# Changing a nanobody against a Micromonospora DUF2267 protein

Target, a DUF2267 domain-containing protein from Micromonospora: MEYEQMIATVRQRADLGENEAVRSVQAVLSVLGERLAGQEADNLAAQLPERLNTSVTRNPQGRRWDIGDFLKHVGDREQVANADQVRLHAQAVLRTVAEALNDDERHDLLAQLPGGIIDLFGVPTPRG

Starting nanobody: QVQLQESGGGLVQAGGSLRLSCAASGNTSSIFWTGWYRQAPGKEREFVAGIYGSRTSYADSVKGRFTISRDNAKNTVYLQMNSLKPEDTAVYYCAAVLLRGFAAYWGQGTQVTVSS

Folding the sequences together gives this model.
């Protein structure tokens, strides 16, 4: 998936202007990169367009962020205070990025994400 | 649409074994990936094991003790849990992720209680 197509898909899914979509993509990729352990951040970046792969921040041990911490960091980096909007942005970006990966990297990505982040790929789970 | 139903939970002594099942129905041919998660009281739902094709992955805390497998004829994913410890006590959920749109579906959960 090329840069322009990825940005356009995020714009459509999150109802964002171009500048807002780029900021959201960069923020989510940065936070996601720090959440991933080992070489998974590098593997993710290798499958992204060059204009976006440098947005993937590395942390060798990976941060142990739950969904709340994850979204807080996304909001801080994209400069959005509304938690519902941040959740929508993260959902749009993560789905778009996951669709662009090959099958092996999709498996590895899913195996590293906590259940709260997996929920971003589907309908919200009621608090139980 | 995909529906998931977990079964096989219960009360077991430490060192014992259980086999959990996650039976899928509906548009099961669209499932890309199936995973097991668990949620202990006061904690978040955490990854336990995942499967895609012949590839499997496990959380460090369960490696060597738990085995994930799939029976495609029955549309069922299993979690064989051996050498159970009290810290394995949790509600176990299965999740299925479809390739298109990356839609995720959860089961209702099954309780596993490991007594010392």

Every structure and every effect on binding described here is a computational estimate, not a measurement.

## Tyr52Phe and Arg100Glu

In the binder's CDR2, Tyr52 packs against target Asp103 and His107, hydrogen-bonding to Asp103. In CDR3, Arg100 grazes target Glu99. Would Tyr52Phe with Arg100Glu strengthen predicted binding?

Prediction: Yes, it would get stronger, and this mutant becomes the parent.

Phe52 keeps the packing without the hydrogen bond, while Glu100 makes no lasting contact. The hydroxyl appears dispensable, but these contacts do not explain the gain.

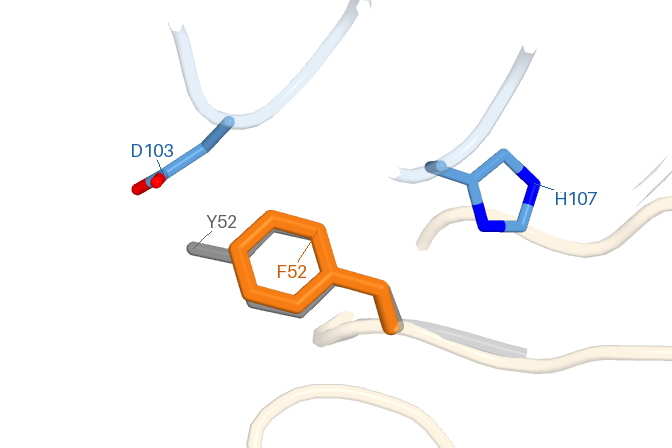
Tyr52Phe beside target Asp103 and His107, with the old side chain gray, the new one orange and target residues blue. In every panel, a dashed line is a polar contact in that particular model; only those that persist from model to model count as bonds in the text.

## Gly50Thr and Phe102Leu

Binder Gly50 brushes target His107, and Phe102 in CDR3 rests against target Ala98, Arg106, Leu110 and Phe121. Is Gly50Thr with Phe102Leu beneficial, detrimental or neutral?

Prediction: Strongly detrimental.

No reliable bound structure emerges. In this parent, the smaller leucine may leave a hydrophobic patch underfilled.

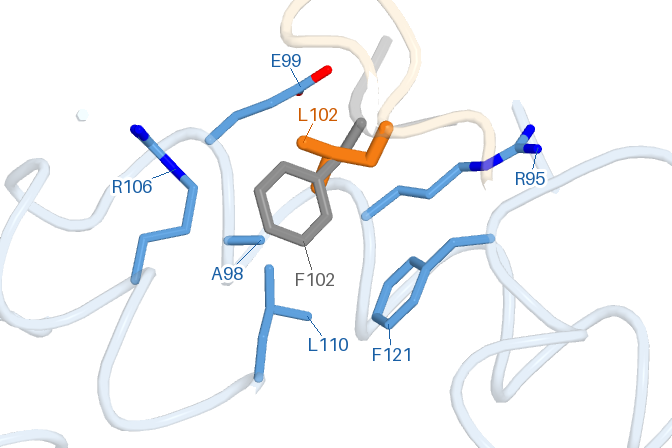
Phe102Leu among target Ala98, Arg106, Leu110 and Phe121.

## Leu99Val and Gly101Lys

In CDR3, Leu99 lies against target Arg106, and the Gly101 backbone hydrogen-bonds to target Glu99. True or false: Leu99Val with Gly101Lys would impair modelled recognition?

Prediction: True, severely.

Val99 has no stable contact, and Lys101 only skims target Arg95, Glu99 and Phe121. Shortening one side chain and losing glycine's flexibility may loosen the loop.

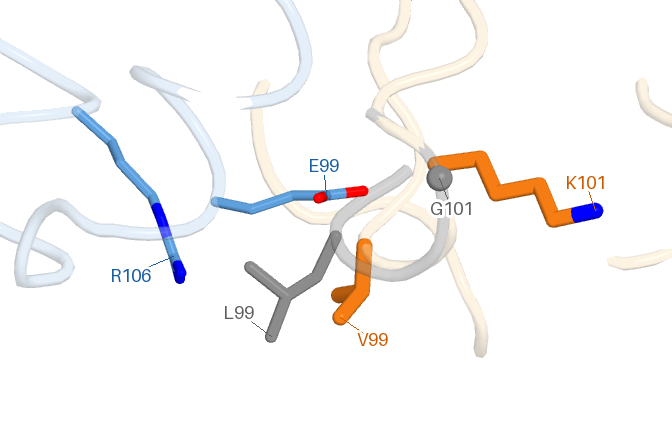
Gly101Lys and Leu99Val near target Glu99 and Arg106.

## Phe32Trp and Ala104Trp

Phe32 in CDR1 meets target Asp103, Arg106 and Leu110. Binder Ala104 touches target Phe121, their backbones hydrogen-bonded. Is Phe32Trp with Ala104Trp worth synthesizing for tighter binding?

Prediction: No, it probably binds far worse.

The binder cannot be placed with confidence. Two bulky indoles may crowd the interface.

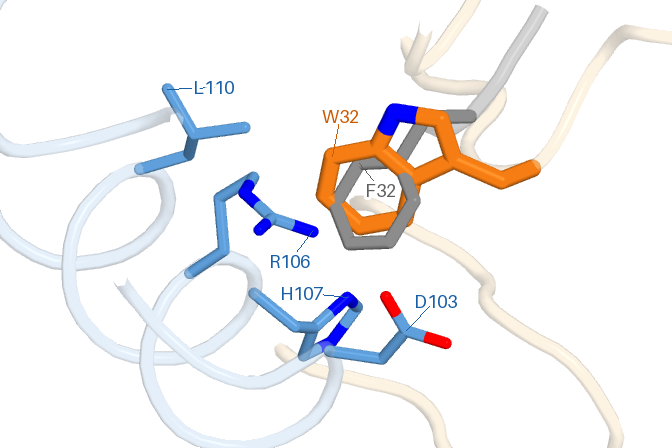
Phe32Trp beside target Asp103, Arg106 and Leu110.

## Phe32Met and Ala104Thr

Binder Phe32 still covers target Asp103, Arg106 and Leu110, and binder Ala104 adjoins target Phe121. Is Phe32Met with Ala104Thr expected to hold the target more firmly?

Prediction: No, much less firmly.

Its position is uncertain. Methionine lacks the flat ring, and branched threonine may disturb the backbone pairing; either could contribute.

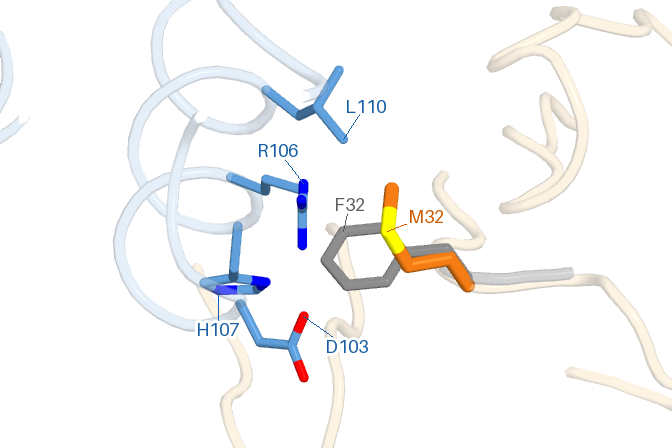
Phe32Met overlaid on the parent's pose, near target Asp103, Arg106 and Leu110.

## Phe32Leu, Phe52Tyr and Gly101Glu

Binder Phe32 and Phe52 both touch target Asp103, while binder Gly101 hydrogen-bonds to target Glu99. Do Phe32Leu, Phe52Tyr and Gly101Glu tighten computed binding?

Prediction: No, they loosen it greatly.

No dependable complex results. Repulsion between binder Glu101 and target Glu99 is one possible cause.

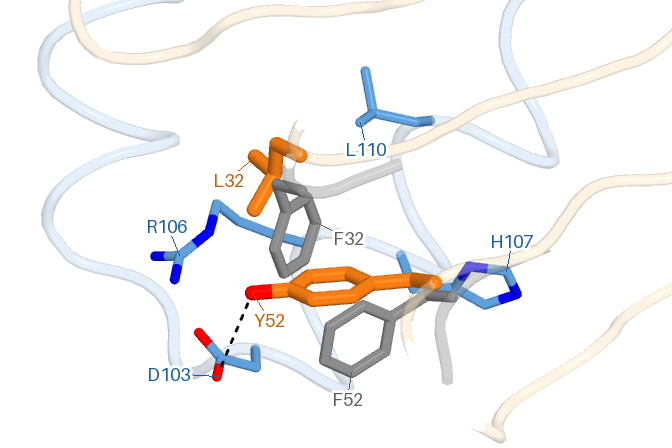
Phe52Tyr and Phe32Leu with target Asp103, Arg106, His107 and Leu110.

## Ile51Tyr, Leu99Val and Ala103Val

On the binder, Ile51 grazes target His107, Leu99 meets target Arg106, and Ala103 brushes target Arg95 and Phe121. Would Ile51Tyr, Leu99Val and Ala103Val strengthen predicted binding?

Prediction: No, it would weaken sharply.

The interface is unresolved. Leu99Val has now appeared in two losing mutants, though never alone, so its role remains uncertain.

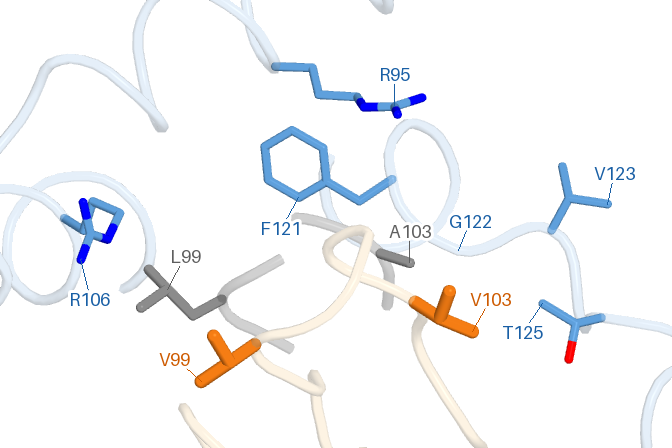
Ala103Val and Leu99Val near target Arg95, Arg106 and Phe121.

## Gly50Asp and Thr56Gln

Gly50 and Thr56 in CDR2 both lightly touch target His107. Which label fits Gly50Asp with Thr56Gln: beneficial, detrimental or neutral?

Prediction: Highly detrimental.

No convincing arrangement appears. Partly burying the aspartate's charge could be costly.

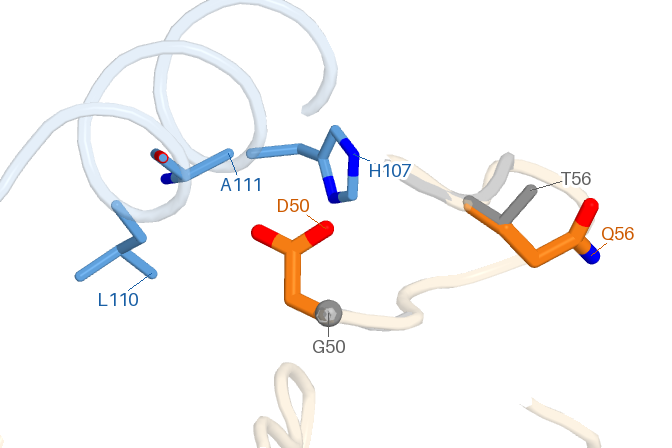
Gly50Asp and Thr56Gln overlaid on the parent's pose, beside target His107, Leu110 and Ala111.

## Gly50Thr, Val97Phe and Phe102Leu

Binder Gly50 skims target His107. Binder Val97 and Phe102 share target Leu110, with Phe102 also reaching target Ala98, Arg106 and Phe121. True or false: Gly50Thr, Val97Phe and Phe102Leu would impair modelled recognition?

Prediction: False; recognition improves, and this mutant becomes the parent.

Thr50 hydrogen-bonds to target His107, Phe97 packs against target Ile118, and Leu102 meets target Arg95, Ala98, Arg106 and Phe121. Framework Tyr37 and Glu44 gain hydrogen bonds to the target backbone. Meanwhile, binder Phe32 leaves target Arg106 and Leu110, and binder Trp33 loses its bond to target His107.

Only Val97Phe separates this mutant from the unfavorable Gly50Thr and Phe102Leu pair, so it accounts for the rescue. Its ring may replace hydrophobic bulk lost at position 102.

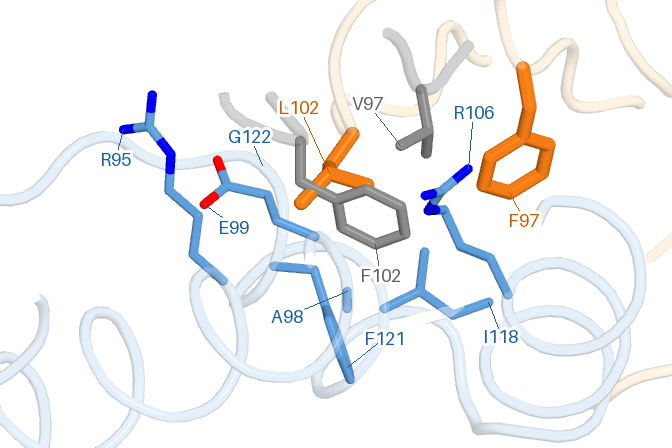
Phe102Leu and Val97Phe among target Arg95, Ala98, Ile118 and Phe121.

## Arg55Lys and Phe97Met

Arg55 in CDR2 forms a salt bridge with target Asp108, and binder Phe97 rests on target Ile118. Is Arg55Lys with Phe97Met worth making for tighter binding?

Prediction: No, it likely binds much worse.

Its placement is unreliable. Charge and hydrophobicity are preserved, suggesting that side-chain shape matters at one or both sites.

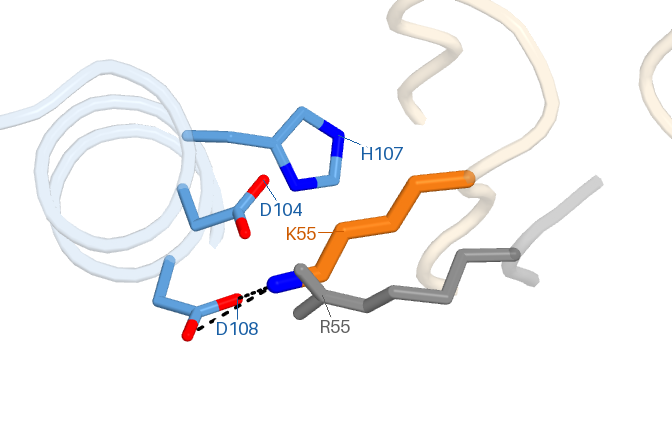
Arg55Lys beside target Asp104, His107 and Asp108.

## Phe52Tyr, Phe97Val and Leu102Phe

On the binder, Phe52 touches target Asp104 and His107, Phe97 meets target Ile118, and Leu102 occupies the patch around target Ala98. Are the reversions Phe52Tyr, Phe97Val and Leu102Phe expected to give a firmer hold?

Prediction: No, a far weaker one.

No trustworthy complex forms. The retained Thr50 may suit the interface only alongside the remodelled CDR3, although Tyr52 could also contribute.

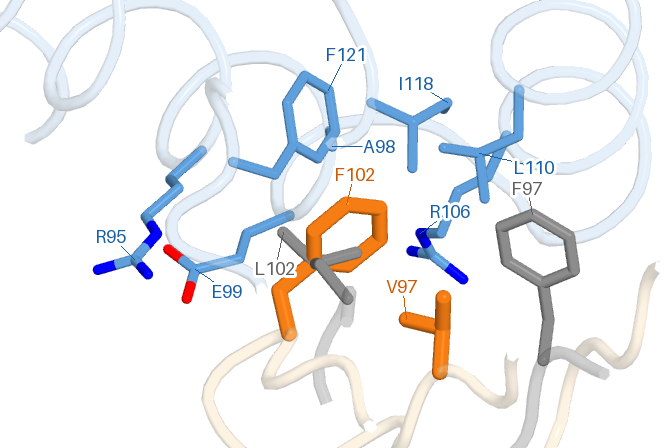
Leu102Phe and Phe97Val near target Ala98, Leu110, Ile118 and Phe121.

## Arg55Tyr and Ser57Thr

In CDR2, Arg55 pairs with target Asp108, and Ser57 grazes target His107. Does Arg55Tyr with Ser57Thr tighten computed binding?

Prediction: No, it becomes much looser.

The bound geometry is uncertain. Neutral tyrosine cannot keep the salt bridge, a plausible cause.

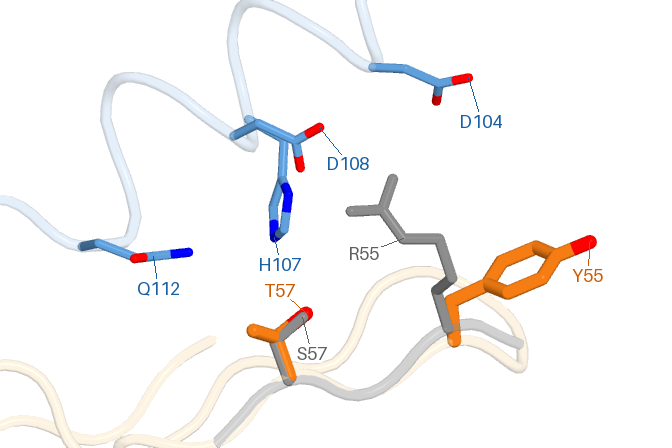
Arg55Tyr and Ser57Thr overlaid on the parent's pose, near target His107 and Asp108.

## Ser57Thr and Ala103Glu

Binder Ser57 and Ala103 lightly touch target His107 and Gly122, respectively. Would Ser57Thr with Ala103Glu strengthen predicted binding?

Prediction: No, it would weaken greatly.

Thr57 still skims target His107, and Glu103 brushes target Val123. Binder Arg55 gains a salt bridge to target Asp104, but framework Arg45 loses one to target Asp119, and framework Glu44 loses its bond to the target Gly116 backbone. Such losses may outweigh the gains.

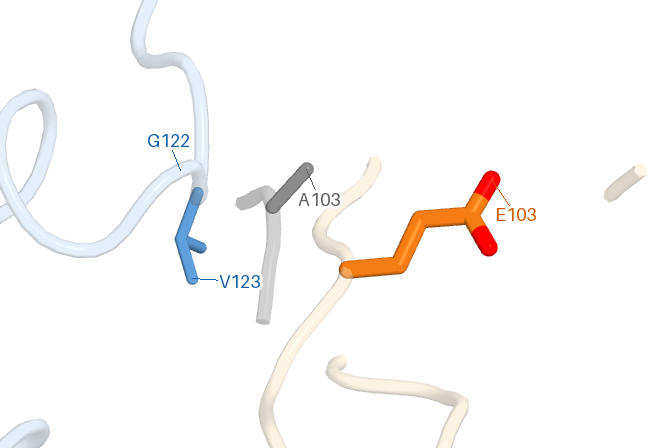
Ala103Glu beside target Gly122 and Val123.

## Phe32Asn and Leu99Gln

Binder Phe32 now packs only against target Asp103, and binder Leu99 has no consistent partner. Is Phe32Asn with Leu99Gln beneficial, detrimental or neutral?

Prediction: Beneficial, and this mutant becomes the parent.

Asn32 grazes target Asp103, while Gln99 remains unengaged. Binder Trp33 trades target Ala111 for Arg106, and binder Phe52 regains target Asp103. Polar amides may suit these lightly engaged positions better than hydrophobic groups.

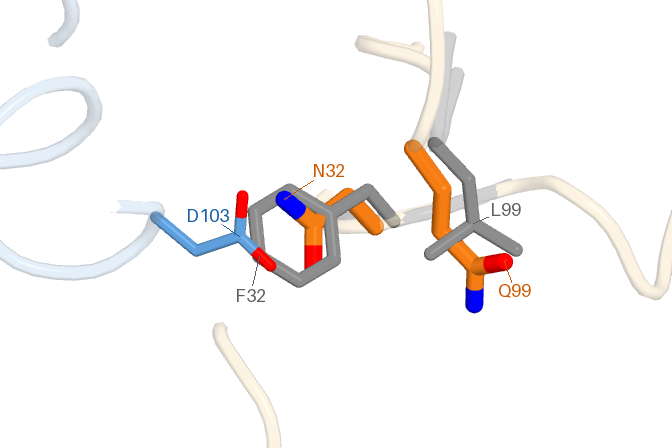
Phe32Asn and Leu99Gln with target Asp103.

## Arg55Ser, Ser57Asp and Leu102Ile

On the binder, Arg55 pairs with target Asp108, Ser57 brushes target His107, and Leu102 contacts target Arg95, Ala98 and Phe121. True or false: Arg55Ser, Ser57Asp and Leu102Ile would impair modelled recognition?

Prediction: True, severely.

No clear binding mode emerges. Making CDR2 more negative beside an acidic target helix probably hurts.

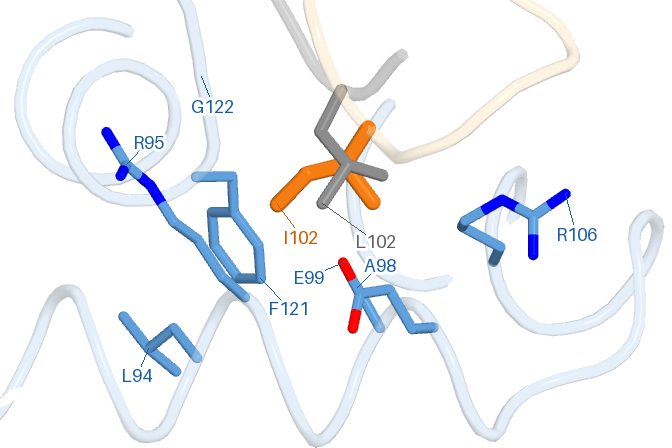
Leu102Ile among target Arg95, Ala98 and Phe121.

## Phe52Asp, Leu102Val and Ala103Leu

Binder Phe52 covers target Asp103, Asp104 and His107. In CDR3, Leu102 meets target Arg95, Ala98 and Phe121, and Ala103 skims target Gly122. Is the Phe52Asp, Leu102Val and Ala103Leu mutant worth synthesizing?

Prediction: No, it probably binds far worse.

It cannot be positioned reliably. Asp52 may repel the target's aspartates, and Val102 may be too short for its patch.

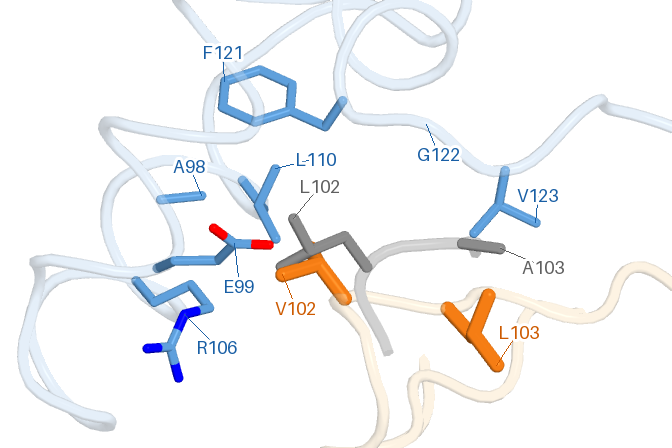
Leu102Val and Ala103Leu near target Ala98, Phe121 and Gly122.

## What this target wants from a binder

The best design carries Phe32Asn, Gly50Thr, Tyr52Phe, Val97Phe, Leu99Gln, Arg100Glu and Phe102Leu. It is predicted to be far better than the start, with a confidently modelled interface.

Final nanobody: QVQLQESGGGLVQAGGSLRLSCAASGNTSSINWTGWYRQAPGKEREFVATIFGSRTSYADSVKGRFTISRDNAKNTVYLQMNSLKPEDTAVYYCAAFLQEGLAAYWGQGTQVTVSS

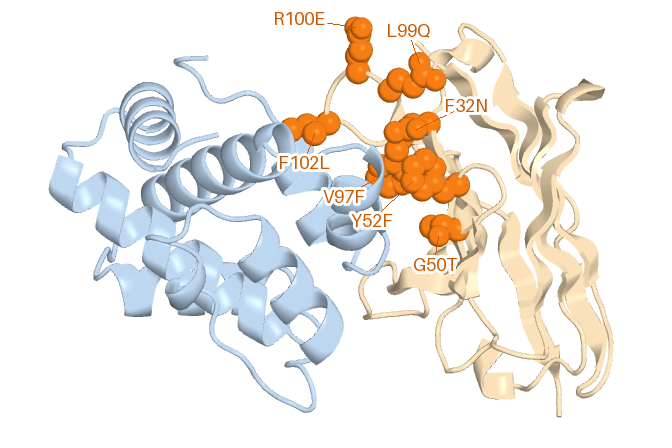
The final complex, with the target pale blue, the binder pale orange and changed side chains as orange spheres.

Along the target helix spanning Asp103 to Ala111, the predictions favor aromatic Trp33 and Phe52 on the binder, a Thr50 hydroxyl for target His107, and Arg55 for target Asp108. In CDR3, they favor hydrophobic Phe97 and Leu102 together, against target Ile118, Ala98 and Phe121. With that arrangement, binder positions 32 and 99 can be polar.

Framework Tyr37, Glu44, Arg45, Phe47 and Trp106 supply further modelled packing and polar bonds, though no mutant tests them.

The predictions disfavor acidic residues in CDR2, replacing Arg55, and enlarging binder Gly101, Ala103 or Ala104. Each warning comes from combined changes, so it is tentative for any single position.